Side-chain swaps in a nanobody against a DUF448 protein

The target is a DUF448 domain-containing protein from Auritidibacter, possibly just one domain of it.

Target sequence: MGSRLPVRTCIGCRAQQETPNLVRCACDMTADTRFVVVDWQRKLPGRGAWIHPNTQCVRRAVKSGAFHRAFRTRVNAESLRAVEAEFSKVLGELNQGQESGSKI

Starting nanobody: QVQLQESGGGLVQAGGSLRLSCAASGTSLSRLYAGWYRQAPGKEREFVATISPGGDTDYADSVKGRFTISRDNAKNTVYLQMNSLKPEDTAVYYCAVSVTPNFFASNGPTYWGQGTQVTVSS

The two are predicted to dock like this:
Amino acid sequence: MGSRLPVRTCIGCRAQQETPNLVRCACDMTADTRFVVVDWQRKLPGRGAWIHPNTQCVRRAVKSGAFHRAFRTRVNAESLRAVEAEFSKVLGELNQGQESGSKI
Amino acid sequence: QVQLQESGGGLVQAGGSLRLSCAASGTSLSRLYAGWYRQAPGKEREFVATISPGGDTDYADSVKGRFTISRDNAKNTVYLQMNSLKPEDTAVYYCAVSVTPNFFASNGPTYWGQGTQVTVSS
């Protein structure tokens, strides 16, 4: 088995990356709710959208409607706010030594 | 604020065993990849083992069959059981956590522990 890994496009910045550099989000297309969730375990069924785990890419994807385009449907707006909040929380926890909301 | 507290390192004779622990606080390991890397003097930091949020494990070829990574999410702790230790396993062992399996990804945060020394005498 080779070391080649799947390549996906980040829906935030549109750069192509091997999946070890990205986080998967999933939407259950069988449910009318159209909720988007972060798929940390990469095990959820359905269509996936891939994104760099940084604030800039996540905010850009939410603001630009990239999740709607990636899932080819209008997805639940409340779930997108929850996805953004979850990324912000986890990334903030890991970003030791930098001040959150810091300016110069 | 994340903290990783490593323990279990030390001096051991070849053929012996050690168990490293990495207790995390300030974040939940249930959403994170956890891993062990090591660095010997004069060498680059190298991959040892990783465990995914879903529990899938991966190992460097040099440690397969001898080392086991595991986690206990209730204790927010990841472990490295090291058996059949060899002098070439001597290194500083670093615990790390990341949101992706690539711990060196430029666009995602990875938090590294301070490291614990493992010395295997012949």
């Amino acid at each position: 088995m080779g070391s080649r890994l799947p390549v996906r496009t980040c829906i935030g910045c549109r750069a192509q990356q091997e999946t070890p550099n990205l986080v998967r989000c999933a939407c259950d297309m069988t449910a009318d709710t159209r909720f988007v969730v972060v798929d940390w375990q990469r095990k959820l069924p359905g269509r996936g959208a891939w994104i760099h785990p940084n604030t800039q890419c996540v905010r850009r994807a939410v603001k630009s409607g990239a999740f709607h385009r990636a899932f080819r449907t209008r997805v639940n707006a409340e779930s997108l706010r929850a996805v953004e909040a979850e990324f912000s929380k986890v990334l903030g926890e890991l970003n030791q030594g930098q001040e959150s909301g810091s300016k110069i | 604020q994340v903290q990783l507290q490593e323990s279990g390192g030390g001096l051991v004779q070849a053929g012996g065993s050690l168990r490293l622990s990495c207790a995390a606080s300030g974040t939940s390991l249930s959403r994170l990849y956890a891993g062990w890397y090591r660095q010997a003097p004069g060498k680059e930091r190298e991959f040892v083992a990783t465990i995914s949020p879903g529990g899938d494990t991966d190992y460097a070829d040099s440690v397969k069959g001898r080392f086991t990574i595991s986690r206990d999410n209730a204790k927010n702790t990841v472990y490295l059981q090291m058996n059949s230790l060899k002098p070439e396993d001597t290194a500083v062992y670093y615990c790390a956590v990341s949101v992706t399996p690539n711990f060196f990804a430029s666009n995602g945060p990875t938090y590294w522990g301070q490291g614990t020394q493992v010395t295997v005498s012949s």

The site combines a helical stretch from Glu86 to Gln98, the helical residues Pro20 and Asn21, and loop residues Trp40, Gln41, Arg42 and Pro53. Numbering is sequential along each chain, with no antibody scheme. All structures and binding effects here are computed, not measured. Each variant is made from, and compared with, the best design so far, called the template. Swaps are always in the nanobody.

1. This variant changes serine 28 to lysine in CDR1, with proline 109 to leucine and threonine 110 to valine in CDR3. Only Pro109 had steady contacts, against target Leu91 and Leu94. The variant comes out ahead in the prediction and becomes the template. Lys28 stays clear of the target, Leu109 only grazes target Pro53, Leu91 and Leu94, and the Val110 backbone hydrogen-bonds to target Gln98. Nanobody Ser30 gains a backbone hydrogen bond to target Gln41, while Val99 and Thr100 lose some contacts. No single swap can take the credit.

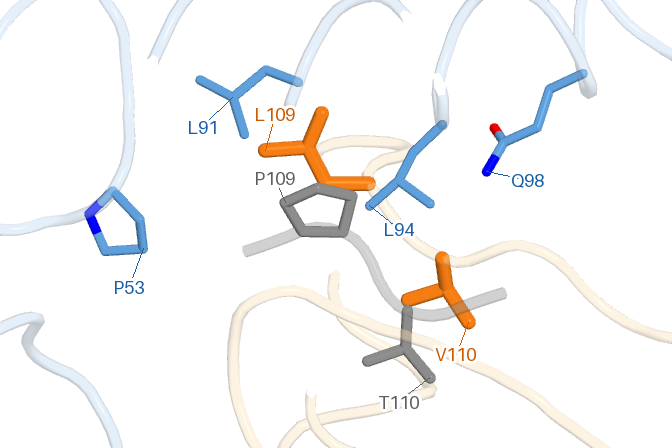
Proline 109 to leucine and threonine 110 to valine near target Pro53, Leu91, Leu94 and Gln98, with old side chains gray, new ones orange and target residues blue. The close-ups each come from a single predicted structure, whose polar contacts are dashed; only those that persist from model to model count as bonds in the text.

2. Next is leucine 109 to proline, reversing the swap that left only light contact with target Pro53, Leu91 and Leu94. Predicted affinity rises, so the template now has Pro109 alongside Lys28 and Val110. The ring sits against target Leu91, Leu94 and Asn95, probably fitting the helix more closely while stiffening CDR3. The earlier gain apparently came despite the leucine.

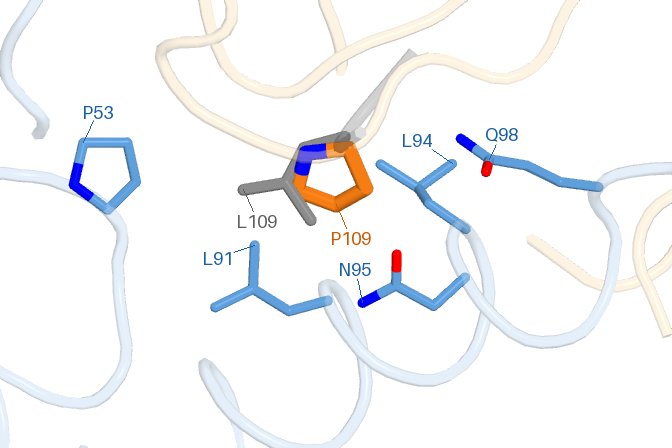
Leucine 109 to proline, with target Pro53, Leu91, Leu94, Asn95 and Gln98.

3. In CDR3, the swap is threonine 100 to phenylalanine, where the threonine rested against target Asn21 and Pro53. The variant is far less likely to bind, by the model, and has no reliable placement on the target. An aromatic ring may be too bulky for this partly polar spot.

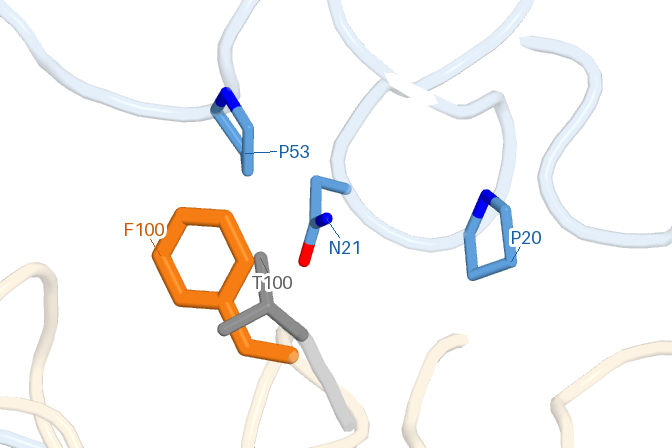
Threonine 100 to phenylalanine, with target Pro20, Asn21 and Pro53.

4. The nanobody's own Pro53, in CDR2, lies against target Trp40 and Gln41. Changing proline 53 to leucine is predicted to be strongly deleterious. No dependable complex emerges. Proline stacks well on aromatic rings and restrains its loop, and either role could be lost here.

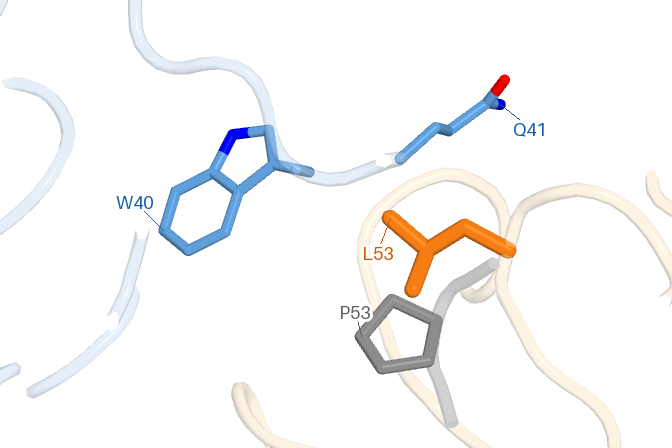
Proline 53 to leucine, with target Trp40 and Gln41.

5. In CDR1, leucine 32 to methionine replaces a side chain that contacts target Leu94. The variant scores far below the template, with its binding position uncertain. Both residues are hydrophobic, so leucine's branched shape may be what matters, though the contacts don't explain so large a drop.

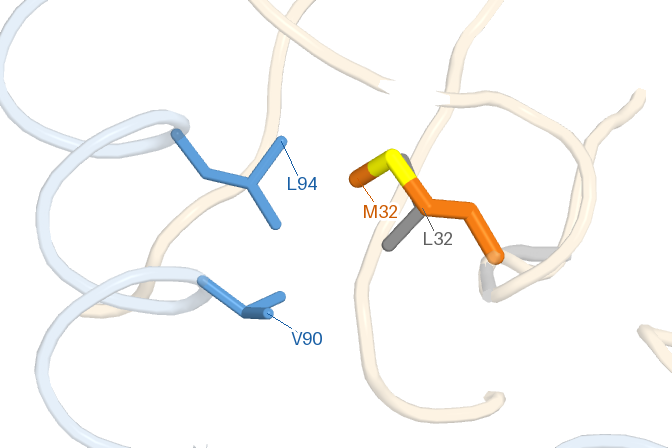
Leucine 32 to methionine, laid onto the earlier design's pose, with target Val90 and Leu94.

6. Arg31 in CDR1 lies against target Trp40 and Val90 and forms a salt bridge with Glu93, with the like charge of Lys89 nearby. With arginine 31 to leucine, predicted affinity falls sharply. The nanobody adopts a different pose, putting Leu31 against target Ala26, Cys27, Asp28, Val37, Leu44 and Pro45. Arginine's long stem and charged tip probably anchor the original pose, and leucine can offer only hydrophobic contact.

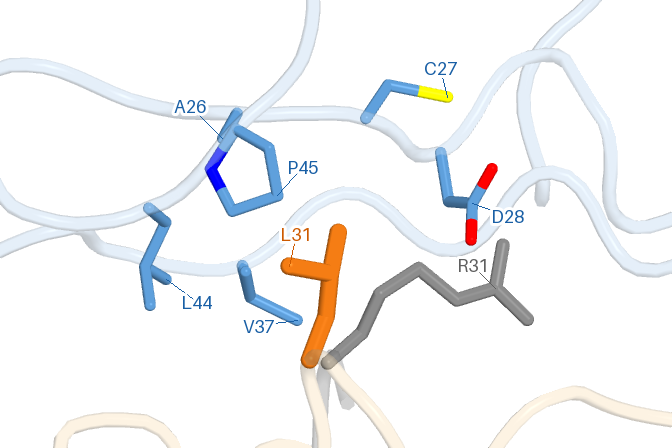
Arginine 31 to leucine, with the old binder laid onto the new pose, beside target Ala26, Cys27, Asp28, Val37, Leu44 and Pro45.

7. Here the swaps are threonine 27 to histidine, proline 53 to serine and serine 98 to valine, one in each CDR. Thr27 hydrogen-bonded to target Glu93, Pro53 met Trp40 and Gln41, and Ser98 brushed Leu94. The combination comes out far behind in the prediction, and the model cannot place it with confidence. Losing the proline is a plausible cause given variant 4, but the effects cannot be separated.

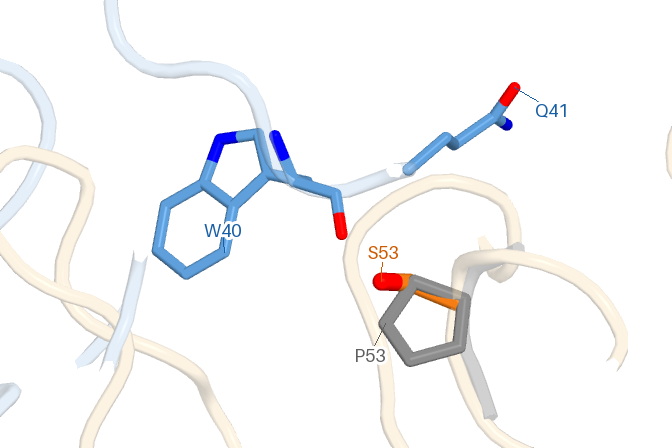
Proline 53 to serine, laid onto the earlier design's pose, with target Trp40 and Gln41.

8. Leucine 32 to proline revisits the contact with target Leu94. By the model, binding is much less likely, and no trustworthy pose is found. Proline has a shorter reach and no backbone NH, so it may both lose the contact and distort CDR1.

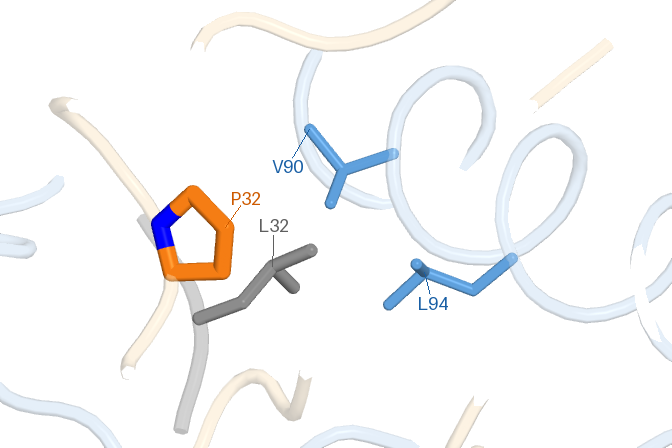
Leucine 32 to proline, with target Val90 and Leu94.

9. At the same position facing target Leu94, the next swap is leucine 32 to phenylalanine. This variant scores below the template. The ring reaches target Val90 as well as Leu94, but other contacts disappear: nanobody Thr27's packing with Glu93, Ser30's backbone bond to Gln41 and Tyr111's contact with Gln98. The larger ring seems to suit the hydrophobic patch at its neighbors' expense.

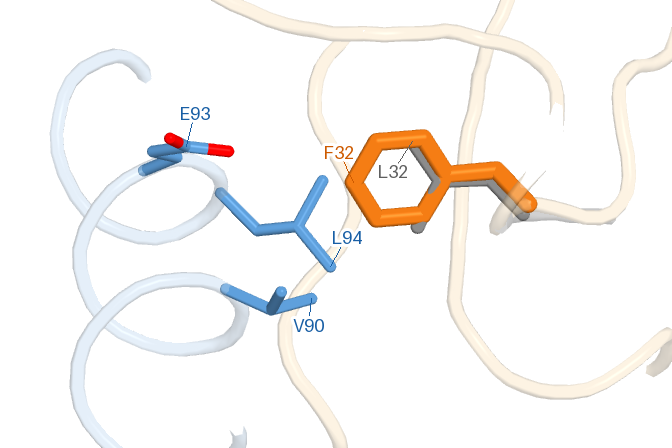
Leucine 32 to phenylalanine, with target Val90, Glu93 and Leu94.

10. This variant combines proline 53 to serine, proline 109 to tryptophan and valine 110 to histidine. The old residues met target Trp40 and Gln41, the Leu91, Leu94 and Asn95 patch, and, lightly, Gln98, respectively. Predicted affinity falls steeply, and the complex is poorly defined. Removing both prolines may loosen CDR2 and CDR3 together, though no one swap can be blamed.

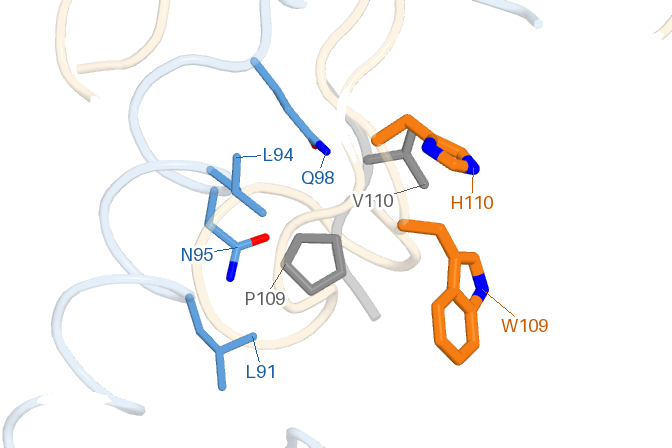
Proline 109 to tryptophan and valine 110 to histidine, laid onto the earlier design's pose, with target Leu91, Leu94, Asn95 and Gln98.

11. Proline 109 to threonine alone replaces the ring lying on target Leu91, Leu94 and Asn95. The prediction puts it well behind the template. Thr109 contacts target Pro53 instead. Nanobody Leu32 loses target Leu94, Val99 loses Leu91, and Ser30 loses its bond to Gln41. New contacts from nanobody Val2, Gly54 and Thr100 don't compensate. As with leucine here, the likely problem is a weaker hold on the hydrophobic helix face.

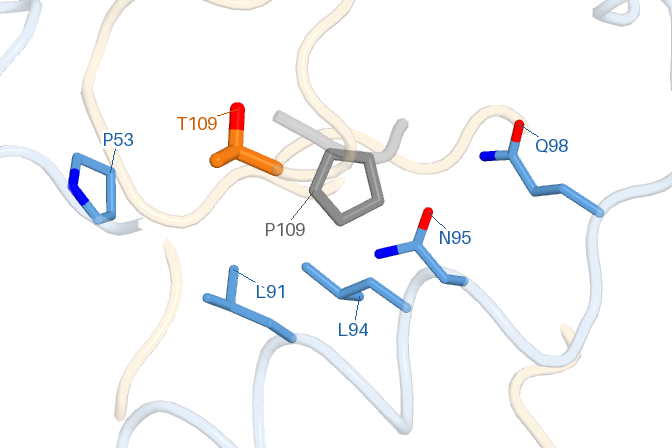
Proline 109 to threonine, with target Pro53, Leu91, Leu94, Asn95 and Gln98.

12. Thr27 both touches and hydrogen-bonds to target Glu93. The swap of threonine 27 to isoleucine is predicted to be deleterious. Isoleucine still touches Glu93 and adds Leu94, but it has no hydroxyl. That hydrogen bond appears to be worth more than the extra hydrophobic contact.

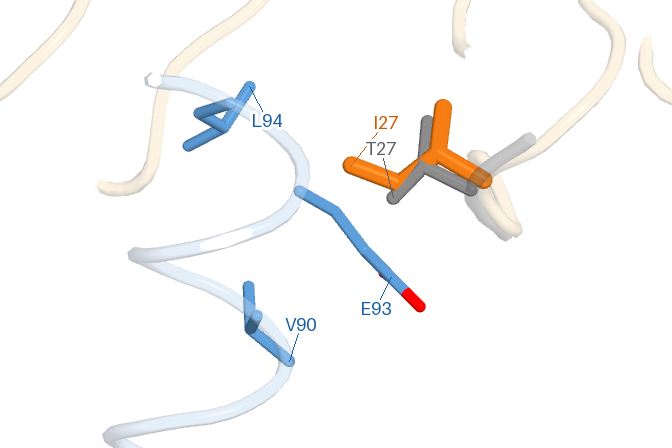
Threonine 27 to isoleucine, with target Val90, Glu93 and Leu94.

13. Valine 110 to alanine trims a residue that by now only skims target Gln98. The variant is less likely to bind, by the model. Ala110 lightly touches target Leu94 and Gln98, so the contacts say little about why. Valine's branching may help hold the shape of CDR3.

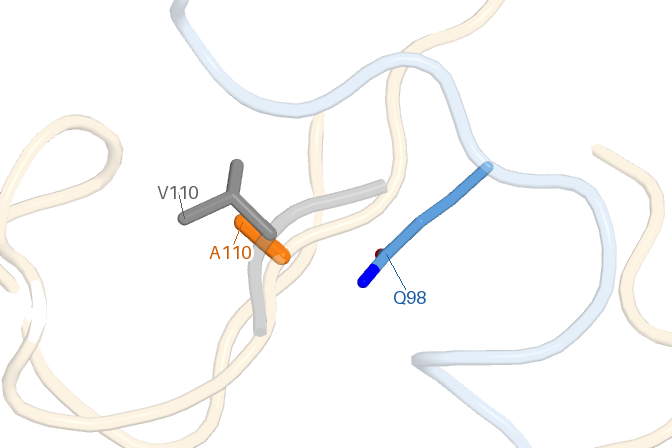
Valine 110 to alanine, with target Gln98.

14. Threonine 27 to leucine, arginine 31 to threonine and valine 99 to threonine come together. Thr27 and Arg31 both engaged target Glu93, Arg31 also met Trp40 and Val90, and Val99 lay against target Pro53 and Leu91. The result scores far below the template and lacks a credible docked position. Giving up both polar links to Glu93 fits variants 6 and 12, although a hydroxyl at hydrophobic position 99 could also contribute.

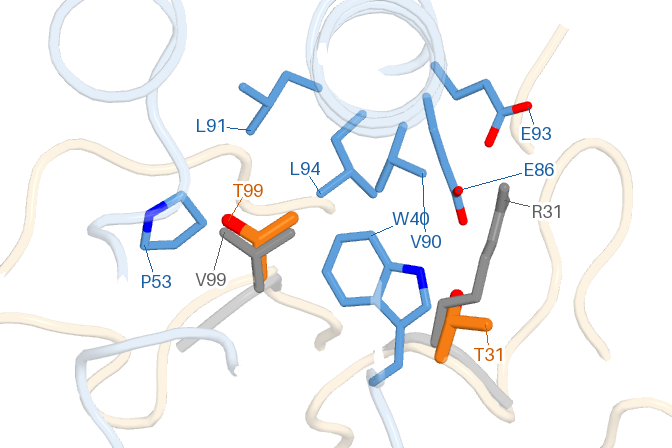
Arginine 31 to threonine and valine 99 to threonine, laid onto the earlier design's pose, with target Trp40, Pro53, Val90, Leu91 and Glu93 among the residues drawn.

15. Another variant has tyrosine 33 to isoleucine, threonine 100 to isoleucine and proline 109 to asparagine. Tyr33 grazed target Pro20 and Arg42, Thr100 met Asn21 and Pro53, and Pro109 covered Leu91, Leu94 and Asn95. Together they are predicted to be highly deleterious, leaving the pose unresolved. Positions 100 and 109 were each sensitive to single swaps, so either could be responsible, and the effect at 33 is unknown.

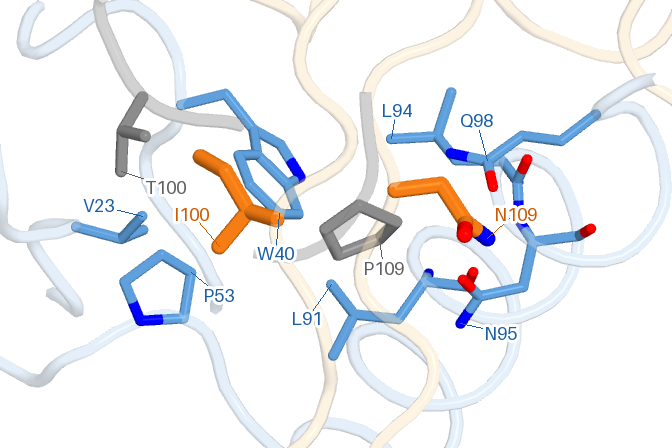
Proline 109 to asparagine and threonine 100 to isoleucine, laid onto the earlier design's pose, with target Pro53, Leu91, Leu94 and Asn95 among the residues drawn.

16. At the end of CDR3, tyrosine 111 to leucine replaces a ring resting on target Gly97 and Gln98. Predicted affinity rises, and the swap is kept. Leu111 retains only the Gly97 contact, but nanobody Val2 now reaches Gly97 too, Tyr33 settles against target Pro20, and Asn102 hydrogen-bonds to target Asn21. A smaller side chain at this edge may let the whole nanobody seat more closely.

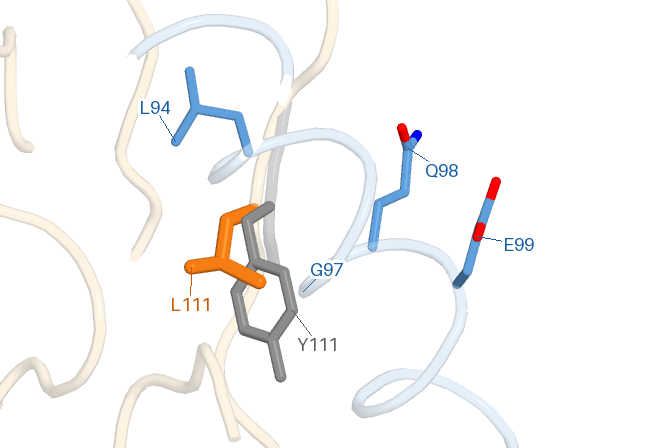
Tyrosine 111 to leucine, with target Leu94, Gly97, Gln98 and Glu99.

Variant 16 is the best overall, carrying serine 28 to lysine, threonine 110 to valine and tyrosine 111 to leucine. It comes out far ahead of the start in the prediction, with a confidently modelled interface.

Final nanobody: QVQLQESGGGLVQAGGSLRLSCAASGTKLSRLYAGWYRQAPGKEREFVATISPGGDTDYADSVKGRFTISRDNAKNTVYLQMNSLKPEDTAVYYCAVSVTPNFFASNGPVLWGQGTQVTVSS

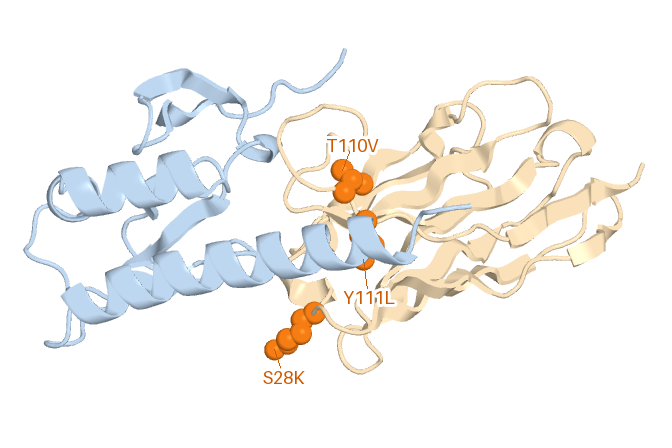
The whole final complex, with the target pale blue, the nanobody pale orange and the side chains that differ from the start as orange spheres.

For this target, the predictions favor covering the helix's hydrophobic face with well-fitted shapes: nanobody Leu32 on target Leu94, and Pro109 on Leu91, Leu94 and Asn95. Target Glu93 is best served by polar partners, the hydroxyl of Thr27 and the charge of Arg31, which also lies against Trp40 and Val90. Nanobody Pro53 suits target Trp40 and Gln41, and small Thr100 suits target Asn21 and Pro53. Nanobody Val99 and Asn102 add packing and a hydrogen bond, though neither was changed alone.

At the edge, the model prefers valine to alanine at nanobody position 110 and leucine to tyrosine at 111, while Lys28 has no demonstrated role. The predictions argue against replacing the prolines at 53 and 109, reshaping Leu32, putting an aromatic ring at 100, or trading the polar links to target Glu93 for hydrophobic contact.